Side-chain replacements in a minibinder against a DUF3515 domain-containing protein

An arginine on a strand of the DUF3515 domain-containing protein from Streptomycetaceae places a positive charge beside a patch of tyrosine, methionine and proline-rich loops. This surface is the target for a helical minibinder of 88 residues. All structures and binding effects described here are computed, and none is measured.

Target sequence: MTRNIRGPLRLAAALTACTAVLAGCGGGDGYNLTKPPFSGSPACDTLTGKLPGKLGGYEKESSNVAGAAAWGDGDVIVYCGMPAPEAGAECVDEGGVDWVAQKPADDRTSKMFSTYDRNPSVQVRLRNEGTDASAVLSALGPAVQDIKAGKPCGTKG

Starting binder: GMTEEDIEILKSLIERAEEYKKTSPTKLAYIIFEIMILLDNADAANPTPEFSGLVAEFSELADEFFATGGENKDEIIDYAKDIYEAVQ

Modelled complex:
Amino acid sequence: MTRNIRGPLRLAAALTACTAVLAGCGGGDGYNLTKPPFSGSPACDTLTGKLPGKLGGYEKESSNVAGAAAWGDGDVIVYCGMPAPEAGAECVDEGGVDWVAQKPADDRTSKMFSTYDRNPSVQVRLRNEGTDASAVLSALGPAVQDIKAGKPCGTKG
Amino acid sequence: GMTEEDIEILKSLIERAEEYKKTSPTKLAYIIFEIMILLDNADAANPTPEFSGLVAEFSELADEFFATGGENKDEIIDYAKDIYEAVQ
Repeated sequence: MTRNIRGPLRLAAALTACTAVLAGCGGGDGYNLTKPPFSGSPACDTLTGKLPGKLGGYEKESSNVAGAAAWGDGDVIVYCGMPAPEAGAECVDEGGVDWVAQKPADDRTSKMFSTYDRNPSVQVRLRNEGTDASAVLSALGPAVQDIKAGKPCGTKG
Repeated sequence: GMTEEDIEILKSLIERAEEYKKTSPTKLAYIIFEIMILLDNADAANPTPEFSGLVAEFSELADEFFATGGENKDEIIDYAKDIYEAVQ
């Protein structure tokens, strides 16, 4: 009975007096998972099925949100089905995947990365400054590789 | 419904959305998603018919925003402002 799945009938359903209750489905203290806009892509089903049980030193949590996964108490979050990142941003190659580092929207996210020129795009959010970003991104390589790469991140990183 | 902390965060996100509307479609898209996260959390924690209706409408605008590459950016930002005023 989670409100994280909000199909096109949200309005018509008038549903809602659901439940502040079970507090989230897979949500922990201080975070929640929201369905990425393009999580319905079959590539995201494949990706989430390949996500590792441990990442960044944290255990994977249960998730009932399509395209979203979390480890620890939200210390690592992966969203499949994000819009493509801006061209020209800095790029790092980890796990055979080109990643664009992005500035987080708030102070609670320490680092944020999105795949370069893969559709759908995959976003990784790190909430703990002590988490080894390179190790996290590298470990995600096998799961992300099923999403076809376009051009490699080139001269501008 | 939103706590006082939620309302402050919403205000900050709206201010950033206004900035990114002019400068970066990608950053705007991430801000819209962050607003969606904030609203979903607040609705799940303290649902009321009025607030849940606001969240549902914002979510429909967000679906349109992402499907059209941001063609409705002015409308969805204005609606976030309407939510901010409604929850004061």

The binder initially engages mainly through helix 2. Its Phe33 lies against target Thr34 to Pro37, Tyr79 and Met82, while its Glu34 forms a salt bridge with that arginine, Arg125. From helix 3, binder Phe66 covers target Pro37, Phe38 and Pro83. Each round makes replacements in the best binder so far, called the parent.

1. The first round introduces p.Pro47Ile in a binder loop that has no lasting contact with the target. The variant is predicted to bind about as strongly as the parent, which is kept. Isoleucine also stays clear of the target, and the loop appears not to need the rigidity of proline.

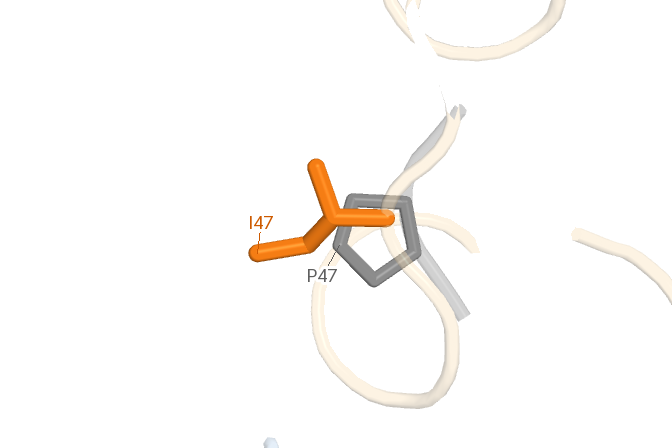
The p.Pro47Ile site, with no target residue near enough to draw; close-ups show the old side chain in gray, the new in orange and target residues in blue. Each close-up shows one of several predicted models, with close polar atoms joined by dashes; the discussion ignores those that don't recur across predictions.

2. The replacements p.Arg16Leu and p.Thr26Glu come together. In helix 1, Arg16 grazes target Pro104 and Ala105; in helix 2, Thr26 rests against target Pro85 and Glu86. Predicted affinity is about the same, and the parent stands. Leu16 makes no persistent contact and Glu26 only brushes target Ala84. The binder moves and its Asp40 gains a backbone hydrogen bond to target Asn32, perhaps offsetting the losses.

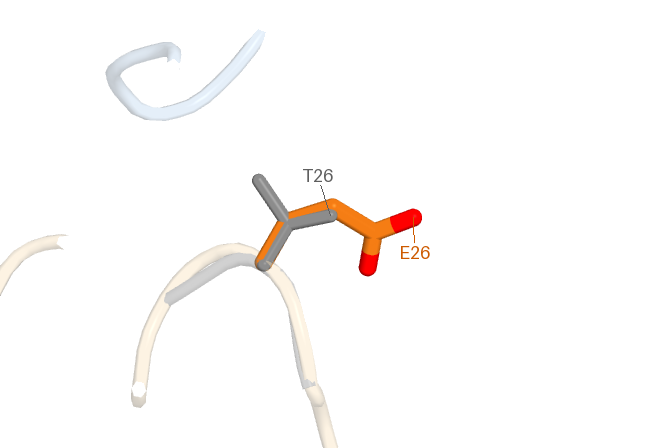
The p.Thr26Glu site, with no target residue within drawing range.

3. The replacement p.Ala56Asn alters a helix 3 residue that does not engage the target. The computed status is one of affinity retained, so the parent is unchanged. Asn56 hydrogen-bonds to target Arg3 and binder Asp40 gains the backbone bond to target Asn32, while binder Phe66 leaves target Phe38. New polar contacts may bring little because they compete with water.

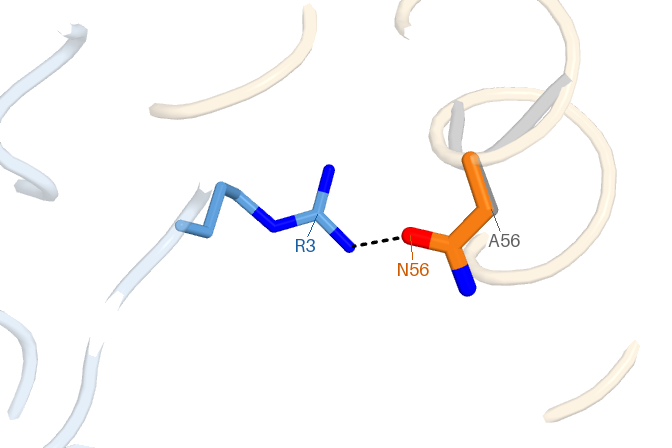
The p.Ala56Asn site with target Arg3.

4. In helix 2, p.Glu34Trp replaces the residue that touches target Ala105 and pairs with target Arg125. The change is predicted to hurt binding severely and is discarded. The variant cannot be placed reliably on the target. Tryptophan is bulky and uncharged, so the likely causes are crowding and loss of the salt bridge.

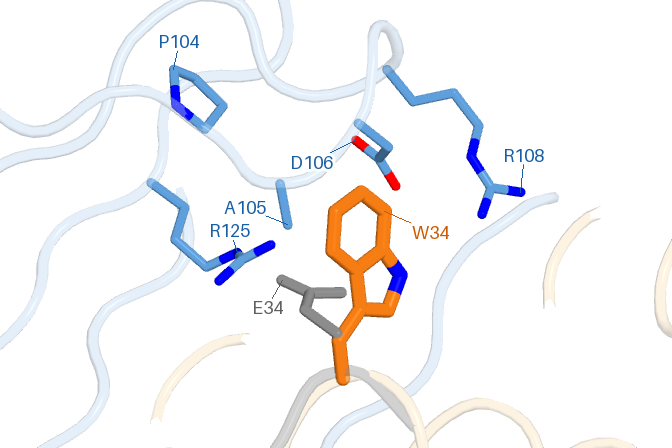
The p.Glu34Trp site with target Pro104, Ala105, Asp106, Arg108 and Arg125.

5. Further along helix 2, p.Asp40Trp replaces a side chain in marginal contact with target Thr34. Introduced into this binder, it impairs predicted binding and is set aside. No dependable binding geometry emerges, so any explanation is tentative, but a large ring may suit this polar edge less well than a short carboxylate.

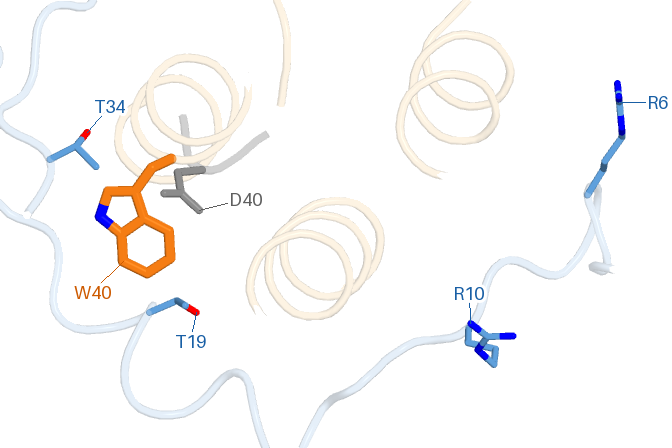
The p.Asp40Trp site with target Arg6, Arg10, Thr19 and Thr34.

6. The pair p.Ala56Leu and p.Glu57Tyr changes two helix 3 residues without stable target contacts. The variant is expected to bind about as strongly, leaving the parent in place. Neither new side chain engages, but the binder resettles. Its Ile9 reaches target Ala105, its Met36 meets target Thr34, and its Glu34 hydrogen-bonds to target Gln123. Meanwhile binder Tyr30 and Phe66 release target Gln102 and Phe38, respectively, and the exchanges seem to balance.

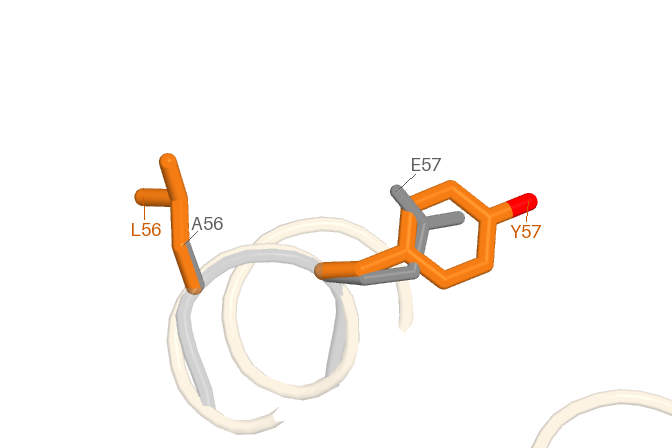
The p.Ala56Leu and p.Glu57Tyr sites, with no target residue near enough to draw.

7. The replacement p.Gly70Gln lies in a binder loop with no regular target contact. Modelled affinity is higher, and the variant becomes the parent. Gln70 does not engage the target either, although the binder shifts and its Met36 settles against target Thr34. That contact also arose in round 6 without benefit, so the contacts leave the gain unexplained. Replacing glycine may restrain the loop.

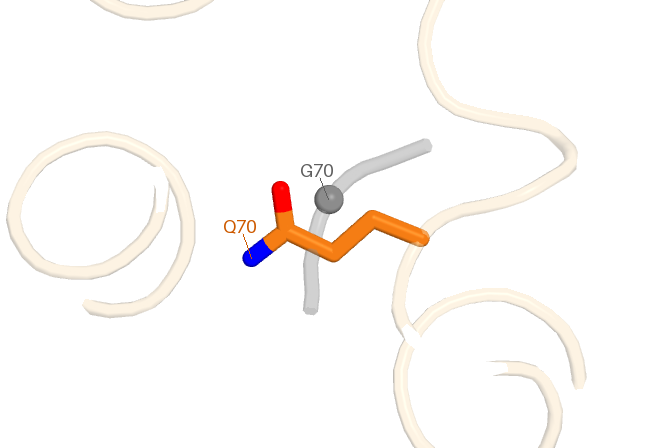
The p.Gly70Gln site, with no target residue within drawing range.

8. In helix 1, p.Ile9Val shortens a side chain lying against target Asp106. Affinity is predicted to be retained, and the replacement is not adopted. Valine touches target Ala105 as well as Asp106. Binder Ile37 gains target Tyr79 and Arg125, while binder Glu34 loses target Ala105. Either branched hydrophobic residue appears adequate here.

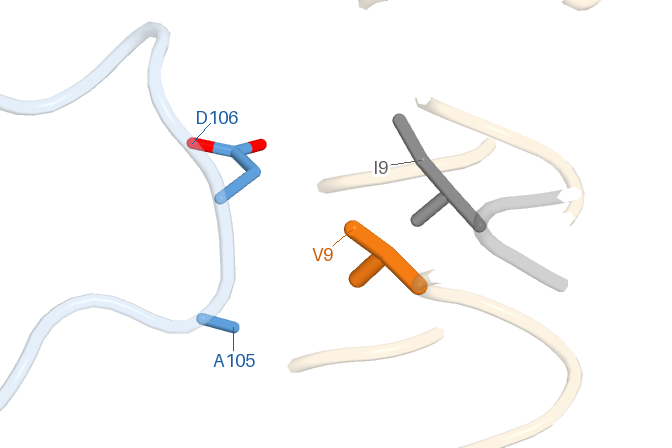
The p.Ile9Val site with target Ala105 and Asp106.

9. Helix 2 receives p.Tyr30His and p.Met36Gln. Tyr30 lies against target Ala84, Pro85 and Gln102 and hydrogen-bonds to target Ser114 and the Pro83 backbone; Met36 touches target Thr34. The combined change is predicted to help binding greatly and gives the new parent. His30 rests on target Pro83 and hydrogen-bonds to the backbone of both Pro83 and Ala84, while Gln36 keeps the threonine contact. The binder repositions, bringing its Glu5 and Ile9 against target Arg108, with Glu5 forming a salt bridge. The smaller ring may fit the target loop better, and an amide may suit the threonine hydroxyl, but neither replacement can be credited alone.

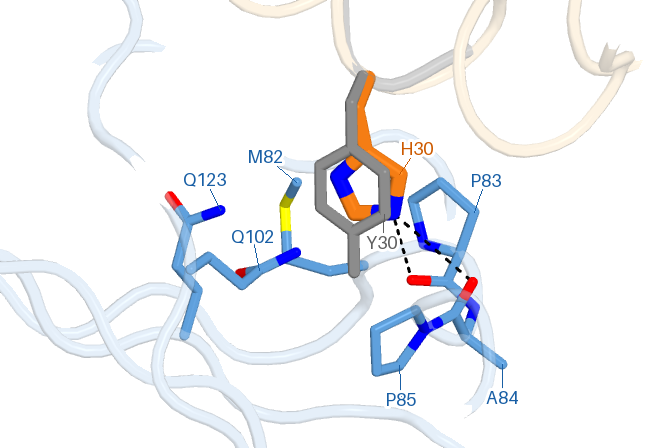
The p.Tyr30His site with target Met82, Pro83, Ala84, Pro85, Gln102 and Gln123.

10. In helix 3, p.Pro49Arg replaces a proline with no sustained target contact. It impairs binding in the model and is dropped. Arginine finds no partner, the binder moves, and binder Tyr79 parts from target Ile5. The contacts offer no clear cause, though proline may help define the start of this helix.

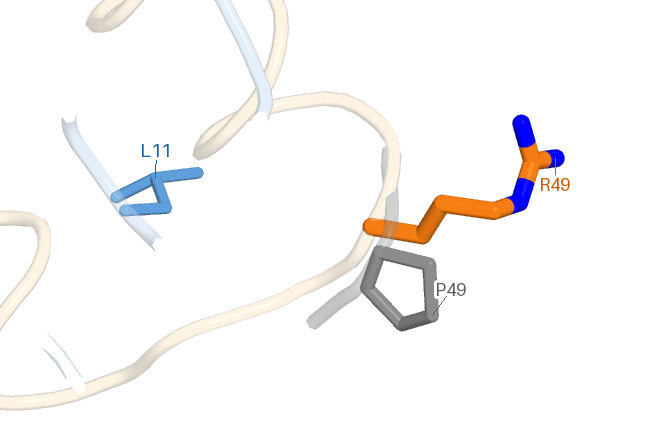
The p.Pro49Arg site with target Leu11.

11. The replacement p.Asp6Glu lengthens a helix 1 residue that forms a salt bridge with target Arg108. The variant is predicted to bind less strongly and is not kept. Glu6 loses the bridge, and as the binder shifts, its Glu5 and Ile9 also leave that arginine. New contacts from binder Ile37 to target Arg125 and binder Ala44 to target Gly30 apparently fail to compensate. Since the charge is conserved, side-chain length seems to matter.

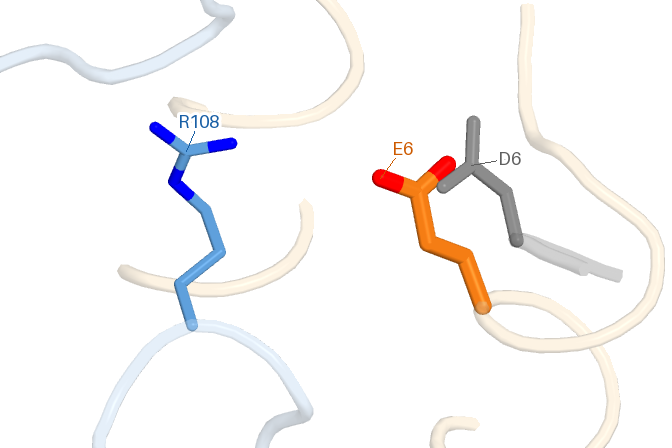
The p.Asp6Glu site with target Arg108.

12. The pair p.Gln36Met and p.Asp40Asn alters two helix 2 residues facing target Thr34, which Gln36 touches and Asp40 now hydrogen-bonds. Computed affinity is lower, and the parent stands. Both interactions survive, but the binder shifts, separating its Ile9 from target Arg108 and its Tyr79 from target Ile5. Either the restored methionine or the lost charge could be responsible.

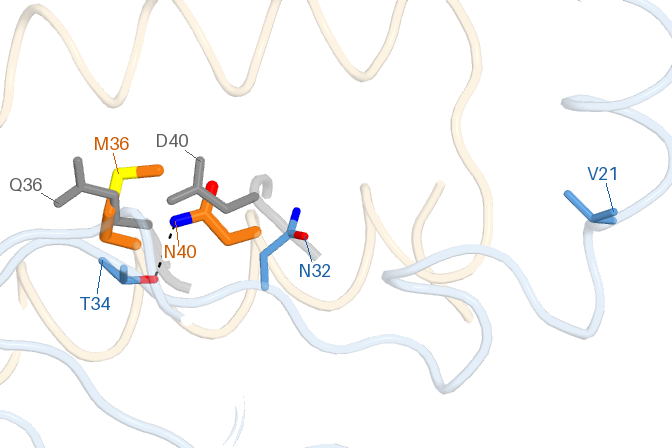
The p.Gln36Met and p.Asp40Asn sites with target Val21, Asn32 and Thr34.

13. The replacements p.Ile9Thr and p.Glu34Lys are combined. Ile9 lies against target Asp106 and Arg108, while Glu34 touches target Ala105 and pairs with target Arg125. Predicted affinity is greatly diminished, and both are rejected. No reliable complex is obtained. Lysine would set a positive charge against the arginine, and the result agrees with round 4 in suggesting a need for the salt bridge, although the more polar Thr9 may contribute.

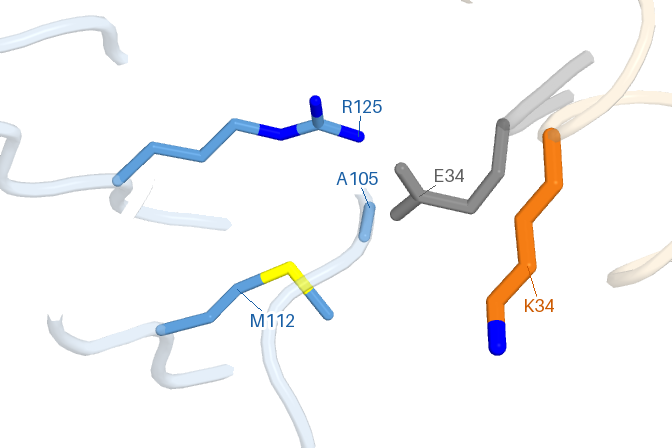
The p.Glu34Lys site with target Ala105, Met112 and Arg125.

14. In helix 3, p.Asp63Gln replaces an aspartate that only skims target Lys35. The change is expected to hurt binding severely and is discarded. Gln63 holds no target contact, the binder moves, and its Tyr79 leaves target Ile5. Attraction between the acid and the lysine may matter even at a distance, but the contacts alone do not account for so large an effect.

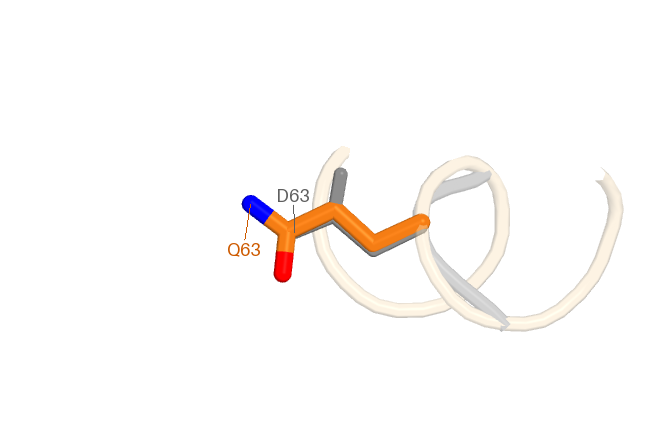
The p.Asp63Gln site, with no target residue near enough to draw.

15. In helix 1, p.Arg16Glu reverses the charge of a residue that now hydrogen-bonds to the backbone of target Ala105. It impairs modelled binding, so the parent is kept. Glu16 loses that contact. Binder Leu13 meets target Ala105 in the shifted complex, but binder Glu5 and Ile9 leave target Arg108, and binder Glu34 comes near the like-charged target Asp106. Leucine was tolerated in round 2, in an earlier parent and with a second replacement, so the difficulty may be an acid facing an acidic loop.

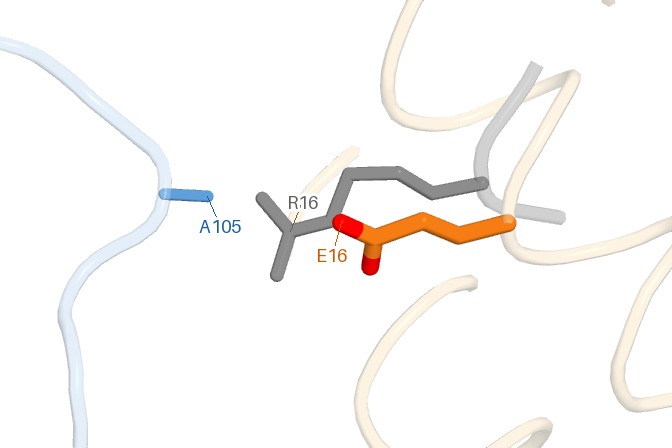
The p.Arg16Glu site with target Ala105.

16. In helix 2, p.Asn41Thr replaces a residue that rests against target Tyr31 and hydrogen-bonds to the backbone of target Asn32. The variant is predicted to bind more strongly and is carried forward. Thr41 only grazes target Asn32, and binder Tyr79 loses target Ile5, so the contacts do not explain the gain. That loss also casts doubt on the Ile5 contact as a cause of earlier declines.

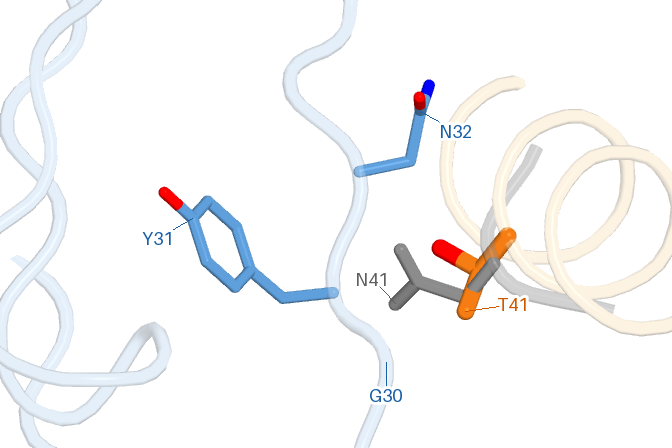
The p.Asn41Thr site with target Gly30, Tyr31 and Asn32.

The best design overall carries p.Tyr30His, p.Met36Gln, p.Asn41Thr and p.Gly70Gln. It is predicted to bind far better than the starting binder, and its interface is modelled with confidence.

Final binder: GMTEEDIEILKSLIERAEEYKKTSPTKLAHIIFEIQILLDTADAANPTPEFSGLVAEFSELADEFFATGQENKDEIIDYAKDIYEAVQ

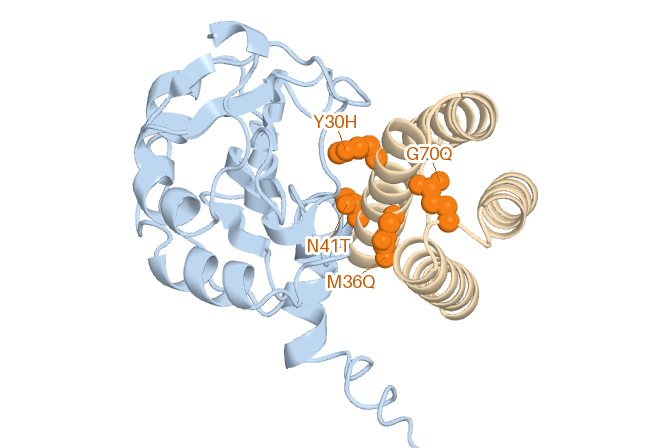
The whole final complex, with the target in pale blue, the binder in pale orange and side chains that differ from the start as orange spheres.

For this target, the predictions favor a hydrophobic center bordered by well-placed polar groups. Binder Phe33 and Phe66, never replaced, cover the patch around target Pro37, with binder Ile37 against target Thr34. Binder position 34 appears to need an acid for target Arg125. Histidine at 30, bonding to the target's Pro83 and Ala84 backbone, is favored together with glutamine at 36, and aspartate at 40 suits target Thr34. In helix 1, Glu5, the short Asp6 and hydrophobic Ile9 gather around target Arg108, while Arg16 donates a hydrogen bond to the target's Ala105 backbone. Binder Asp63, Pro49, Thr41 and Gln70 are also preferred, for less evident reasons. The predictions argue against bulk or positive charge at binder position 34, a large ring at 40, a longer acid at 6, negative charge at 16 and a neutral amide at 63.